# Reshaping a minibinder against a mycobacterial DUF5753 protein

The target was a DUF5753 domain-containing protein from Mycobacterium, possibly a single domain of it. The site centred on a helix with two exposed glycines, a leucine and a glutamate, together with the loops at its ends.

Target sequence: MNTLTAQQLVNAITDAGLPVPGSHDVSGLRCPQVGCLDDIESDTISVMTFPSTGRAELYAGSIPDMFQIANVVVRFDASVPPGNRRSYETVLARTLE

Starting binder, 82 residues: MTEEEREMKEIAERVVKLVVGFNERVVKRLKEKGMYKAAEELEKLFKEYLKKVEENRKNPKQVYKESAKMFEILDIFEDKLN

Modelled complex:
């Protein structure tokens, strides 16, 4: 099970050279309603972590077009082309191995 | 069918697919670690889950609830792999 925080995952993404402009922590605002542990939003992606894989999967199933791996759920801003999304997903999958 | 009913049906369908995928990954990992009794137990619980899904195929809200319960079961078995 993944123990990395949403901020640590964002850091892995920026360390790989992918933009996460305007990132800010919205955990206190979002997670009481959603059930996440933390949530970092930005202009390109939002990264959430959950207490378990099952919680992440349940949330990801409630909304179309979310990327989910382990206890992590990612949403992409509509401005991010599908081709560019694969780069973020690849970094996350590599980080969470 | 209302838009809300269509959306709930789509959510239930996605969630069932996610349960199936998660179950496959956990069963595989249990077997890889030689935890065959746990894998058999999980396979039995998954068959019971699929039976409940079929019994409630016209009730997407109930399918969603059953899937949430099965995710909790899967989390317990995944924790055994630590």

Every structure and outcome here was predicted by computer, and none was measured in the laboratory.

The binder laid its first and third helices across the site, covering the target from Ser52 to Pro64. Each trial made two swaps in the running best, which at the outset was this starting binder.

Trial 1. R14M/E78A removed polar groups at opposite ends of the interface. Binder Arg14 had hydrogen-bonded to the backbone of target Gly61 and rested against Pro64, while binder Glu78 had hydrogen-bonded to target Thr53. The variant scored far below the running best, and it could not be placed reliably on the target. Neither new side chain could make those bonds, so the binder may have lost an anchor at each end.

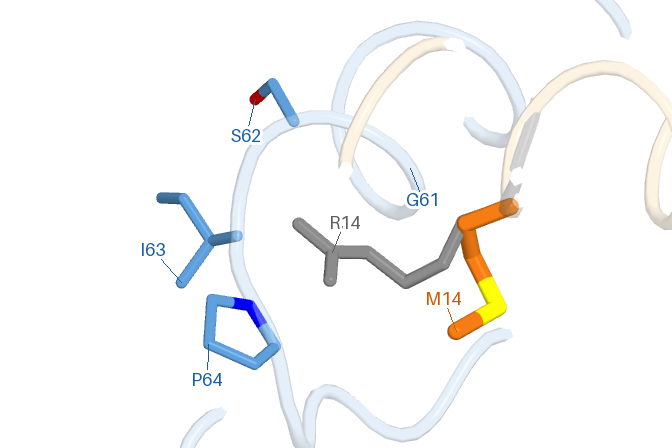
R14M overlaid on the earlier pose near target Gly61 to Pro64, with the old side chain gray, the new one orange and the target's residues blue. Throughout, dashed lines are the polar contacts of just the one model drawn; the description keeps to bonds found in a majority of the models.

Trial 2. I11T/A68V altered two nonpolar contacts, those of binder Ile11 with target Ser62 and binder Ala68 with target Leu58. This pair also scored far below the running best, with no dependable binding geometry. Threonine offered less nonpolar surface than isoleucine, and valine suits a helix less well than alanine, so either swap could have been responsible.

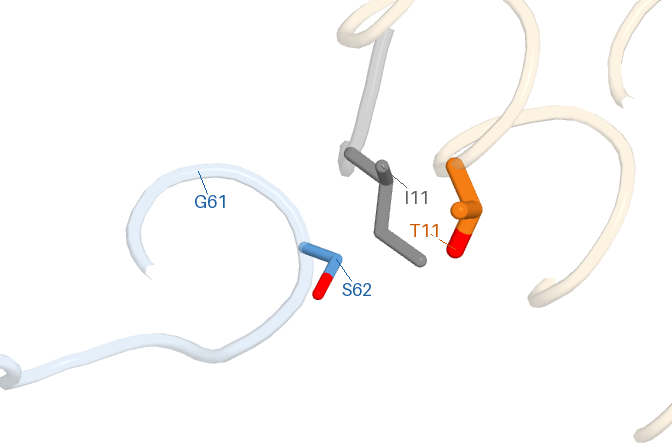
I11T beside target Gly61 and Ser62.

Trial 3. L18I/F22G changed neighbouring turns of the binder's first helix, where Leu18 had only grazed target Glu57, Ala60 and Gly61, and binder Phe22 had covered target Thr53 and Glu57. The result scored far below the running best. Binder Ile18 met target Leu58 and Gly61, Gly22 made no lasting contact, and the binder moved. Its Met8 reached target Val34, but its Arg14 and Val15 lost their hold on target Gly61. Trading a ring for glycine probably removed useful packing and loosened the helix.

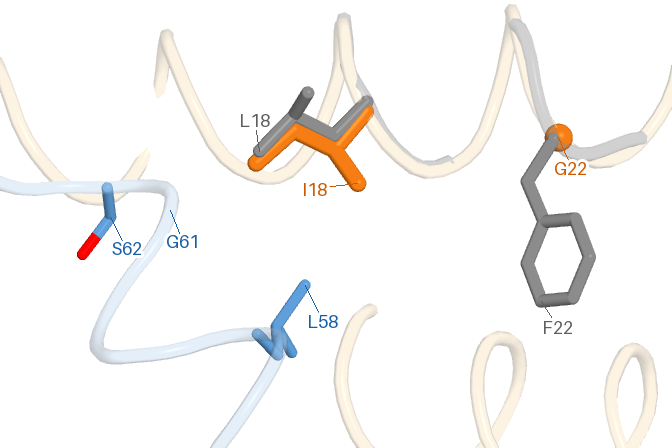
L18I/F22G near target Leu58, Gly61 and Ser62, with the old binder overlaid on the new pose.

Trial 4. F22M/D75E replaced the binder's ring over target Thr53 and Glu57 with a flexible chain, and lengthened binder Asp75, which had hydrogen-bonded to target Ser52 and the backbone of Gly54. The design scored far below the running best, and its position on the target was uncertain. Aspartate seemed well sized to cap the start of the target helix, where backbone amides lack partners. Glutamate kept the charge but may have overshot that spot.

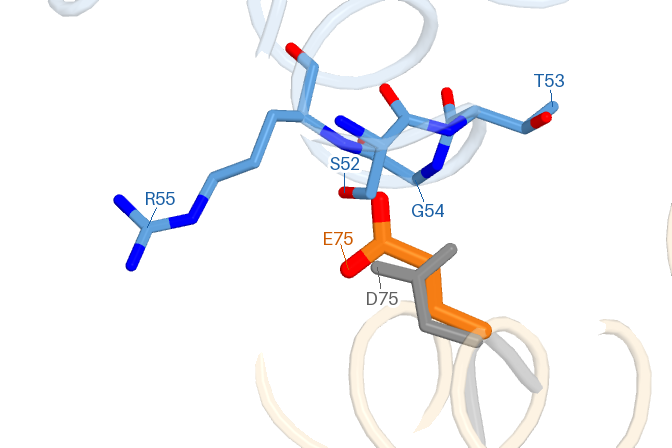
D75E overlaid on the earlier pose near target Ser52 to Arg55.

Trial 5. L18Y/F71K enlarged the lightly engaged binder Leu18 and put a charge in place of binder Phe71, which had lain across target Gly54, Glu57 and Leu58. It scored far below the running best. Binder Lys71 formed a salt bridge with target Glu57 and a hydrogen bond to the Gly54 backbone, and binder Tyr18 leaned on target Leu58 and Gly61. However, the binder shifted, breaking the bond from its Arg14 to target Gly61. The attractive new contacts apparently did not repay the loss of the original fit.

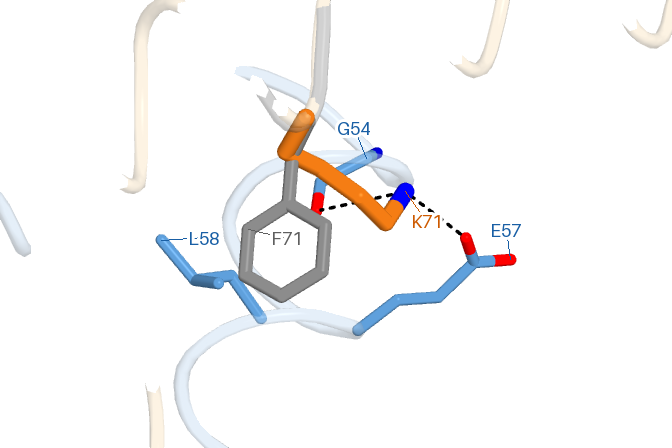
F71K near target Gly54, Glu57 and Leu58, with the old binder overlaid on the new pose.

Trial 6. L18I/D75S reshaped binder Leu18, which had skimmed the target helix, and shortened binder Asp75, the partner of target Ser52 and Gly54. Against the running best, it scored far below. Binder Ser75 had no stable partner, while binder Ile18 touched target Leu58 and Gly61 in a displaced pose. As in trials 3 and 5, that packing came with loss of the bond between binder Arg14 and target Gly61, suggesting that the shape at position 18 influenced how the whole helix sat.

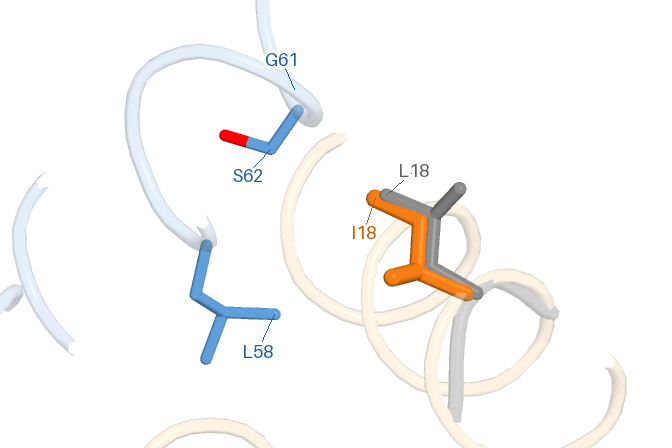
L18I near target Leu58, Gly61 and Ser62, with the old binder overlaid on the new pose.

Trial 7. R14I/F22L put aliphatic side chains in place of binder Arg14, which had engaged target Gly61 and Pro64, and binder Phe22, which had lain on target Thr53 and Glu57. The variant scored far below the running best, and no trustworthy complex emerged. Isoleucine could not reproduce arginine's hydrogen bond, and leucine lacked a broad flat face. Either loss might explain the result.

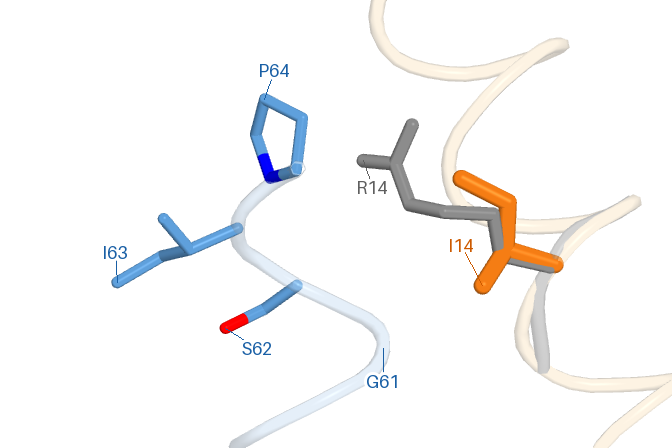
R14I overlaid on the earlier pose near target Gly61 to Pro64.

Trial 8. R25S/A68G trimmed binder Arg25, which had formed a salt bridge with target Glu57, and binder Ala68, which had touched target Leu58. The trimmed design scored far below the running best and had no well-defined placement. Serine was uncharged and probably too short to reach the glutamate, while glycine gave up a methyl group and may have weakened the third helix.

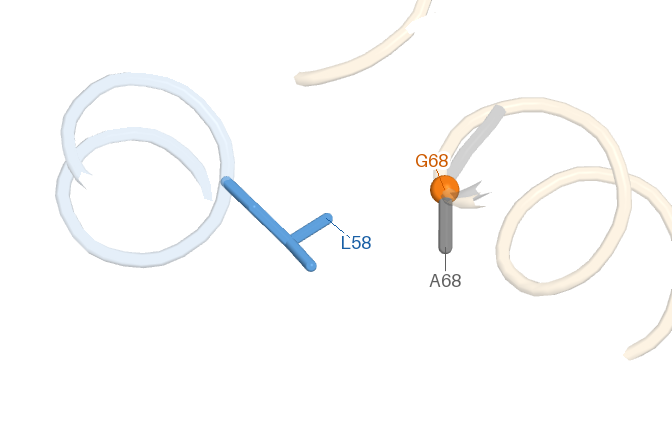
A68G overlaid on the earlier pose beside target Leu58.

Trial 9. F22Q/F71L exchanged the two binder phenylalanines that together had covered target Thr53, Gly54, Glu57 and Leu58. This scored far below the running best. The modelled arrangement was too uncertain to show new contacts, but removing both rings plausibly left too little nonpolar surface against the target helix.

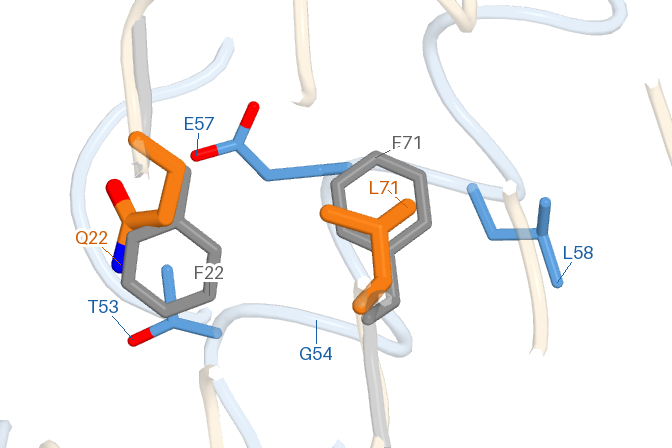
F22Q/F71L overlaid on the earlier pose near target Thr53, Gly54, Glu57 and Leu58.

Trial 10. I11M/P60F changed binder Ile11, which had rested on target Ser62, and binder Pro60, a third-helix residue with no persistent target contact. The variant scored about level with the running best and was not carried forward. Binder Met11 kept the contact with target Ser62, and binder Phe60 stayed out of the interface. Methionine seemed an adequate substitute at this edge of the site.

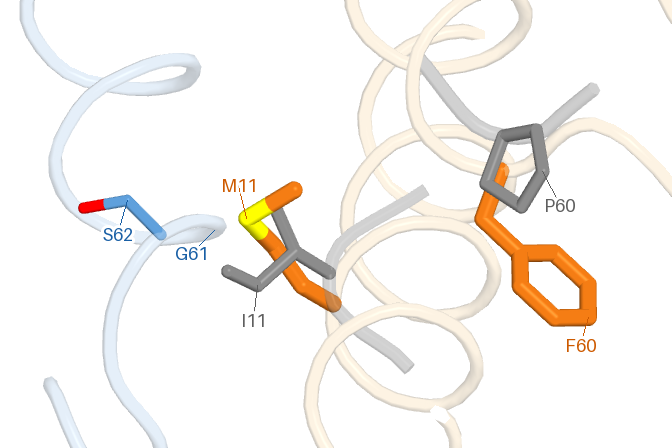
I11M/P60F, shown with target Gly61 and Ser62.

Trial 11. I11W/L18E placed a large ring where binder Ile11 had met target Ser62, and an acid where binder Leu18 had brushed target Glu57, Ala60 and Gly61. It scored far below the running best, without a credible pose. The new glutamate may have been repelled by target Glu57, and tryptophan may have crowded the end of the target helix.

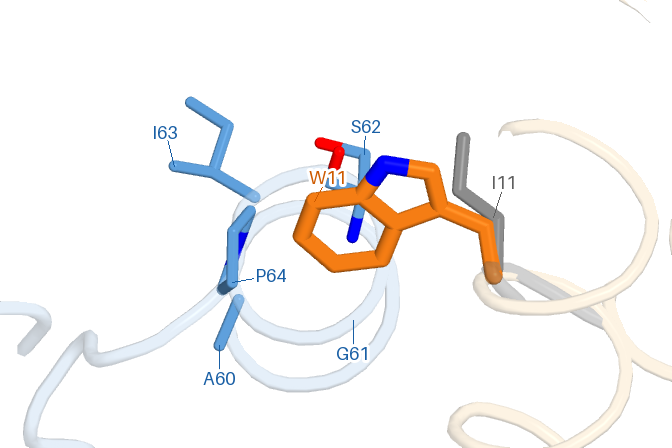
I11W overlaid on the earlier pose near target Ala60 to Pro64.

Trial 12. I11H/F22Y added polarity at binder Ile11, next to target Ser62, and at binder Phe22, over target Thr53 and Glu57. The pair scored far below the running best, and how it would sit was unresolved. Tyrosine preserved the ring, so perhaps its hydroxyl found no room or partner, or histidine was a poor replacement for an aliphatic chain.

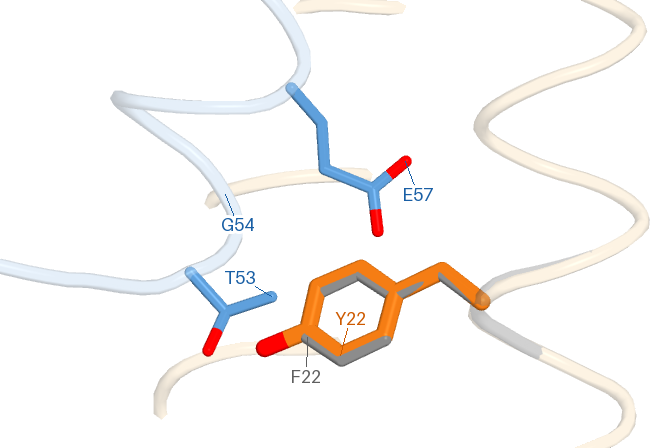
F22Y overlaid on the earlier pose near target Thr53, Gly54 and Glu57.

Trial 13. I11L/F71L put leucine at binder Ile11, the neighbour of target Ser62, and at binder Phe71, which had spanned target Gly54, Glu57 and Leu58. The design scored far below the running best. Binder Leu11 still touched target Ser62, and binder Leu71 kept target Gly54 and Leu58 but lost Glu57, which binder Leu18 picked up. These modest changes did not explain so large a drop.

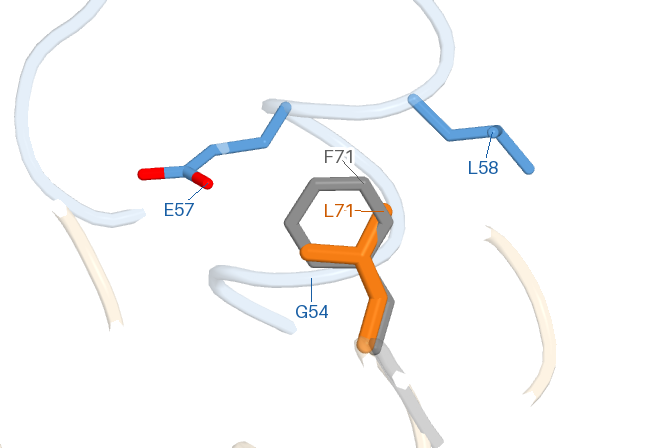
F71L beside target Gly54, Glu57 and Leu58.

Trial 14. I11H/D75Q replaced binder Ile11, beside target Ser62, and binder Asp75, which had bonded to target Ser52 and Gly54. The variant scored far below the running best and gave no reliable pose. Glutamine, longer and neutral, probably capped the target helix poorly. Three replacements of this aspartate had now fared badly, although each had come with a second swap.

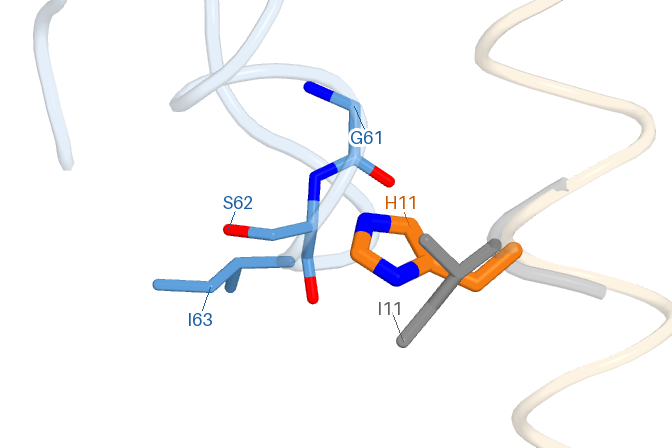
I11H overlaid on the earlier pose near target Gly61, Ser62 and Ile63.

Trial 15. L18N/F71L put a small amide at binder Leu18, which had made only glancing contact with target Glu57, Ala60 and Gly61, and shrank binder Phe71 over target Gly54, Glu57 and Leu58. This design scored above the running best and replaced it, so both swaps were carried forward. Binder Asn18 lay against target Glu57 and hydrogen-bonded to its backbone. Binder Leu71 retained the ring's partners, and binder Arg14 added packing against target Gly61. Since F71L had also appeared in two poor variants, the new hydrogen bond was the likelier source of the gain, though neither swap was tested alone.

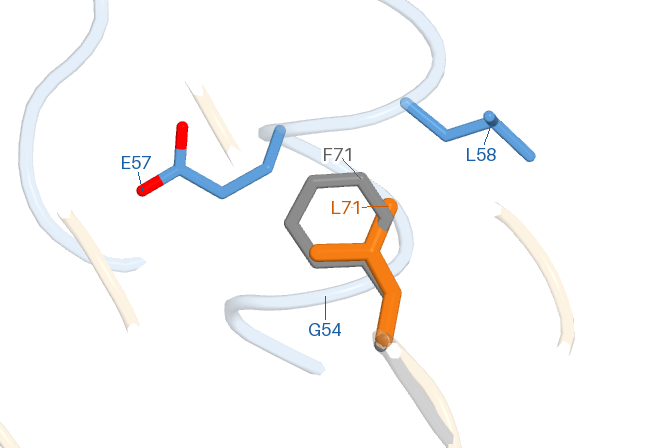
F71L with target Gly54, Glu57 and Leu58.

Trial 16. N18H/A68E changed binder Asn18, bonded to the backbone of target Glu57, and binder Ala68, which had touched only target Leu58. The pair scored above the running best, and both swaps were kept. Binder His18 hydrogen-bonded to target Glu57 and nestled against both it and Ala60. Binder Glu68 preserved the contact with target Leu58 and reached target Arg55 to form a salt bridge. Each new side chain thus combined packing with a polar interaction, and either or both may have helped.

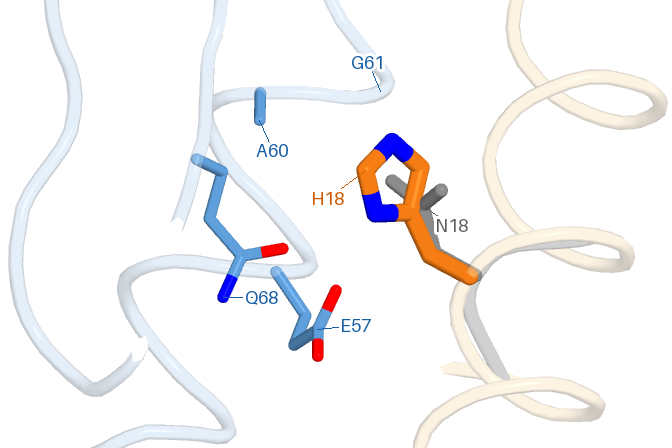
N18H near target Glu57, Ala60, Gly61 and Gln68.

Trial 17. H18K/R25Y replaced both polar partners of target Glu57, the hydrogen-bonding binder His18 and the salt-bridging binder Arg25. The variant scored below the running best and was set aside. Binder Lys18 still lay along target Glu57 and Ala60 but directed its hydrogen bond to target Gln68, while binder Tyr25 made no consistent contact. Leaving the glutamate without those partners probably cost more than the new bond returned.

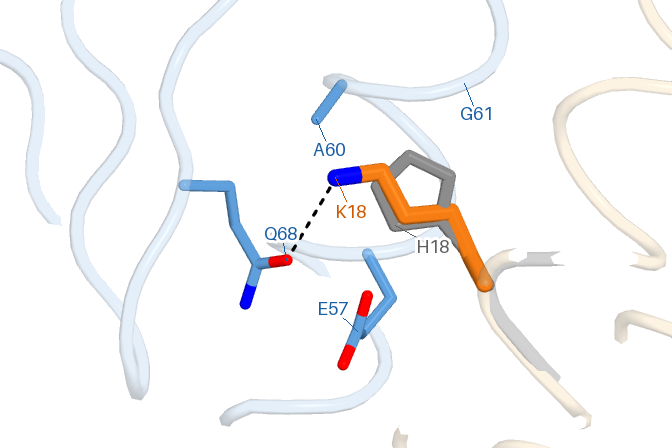
H18K near target Glu57, Ala60, Gly61 and Gln68.

The best design overall came from trial 16. It carried L18H/A68E/F71L, scored far above the starting binder and had a confidently predicted interface.

Final sequence: MTEEEREMKEIAERVVKHVVGFNERVVKRLKEKGMYKAAEELEKLFKEYLKKVEENRKNPKQVYKESEKMLEILDIFEDKLN

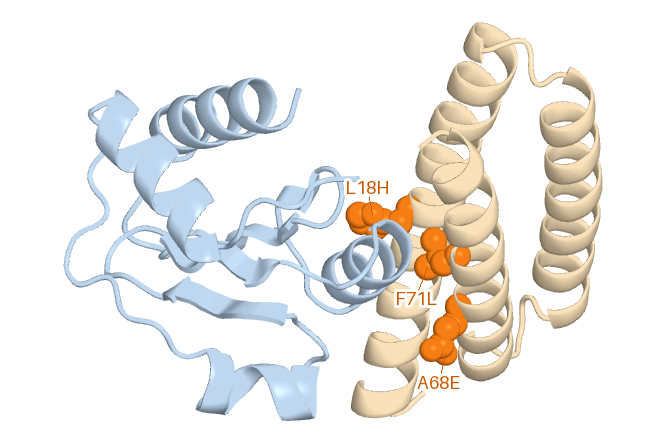
The final complex, with the target pale blue, the binder pale orange and the side chains of L18H/A68E/F71L as orange spheres.

The predictions favored a binder that covered the target helix with nonpolar side chains and ringed them with polar partners. Binder Val15, Phe22, Tyr64 and Leu71 supplied the cover around target Gly54, Leu58 and Gly61, and isoleucine or methionine at binder position 11 suited target Ser62. Target Glu57 was best served by a neutral hydrogen-bonding residue at binder position 18, histidine or asparagine, together with binder Arg25. Glutamate at binder position 68 complemented target Arg55. At the ends of the site, the favored designs kept binder Arg14 on the backbone of target Gly61, binder Asp75 on target Ser52 and Gly54, and binder Glu78 on target Thr53.

The predictions disfavored variants that replaced those end anchors, Phe22 or Arg25 in the binder, introduced glycine into its helices, or put a ring at its position 11 or an acid at 18. Because swaps came in pairs, these cautions were firmer for the combinations than for any single residue. New contacts accompanied better predicted binding only when the original pose and its anchors stayed in place.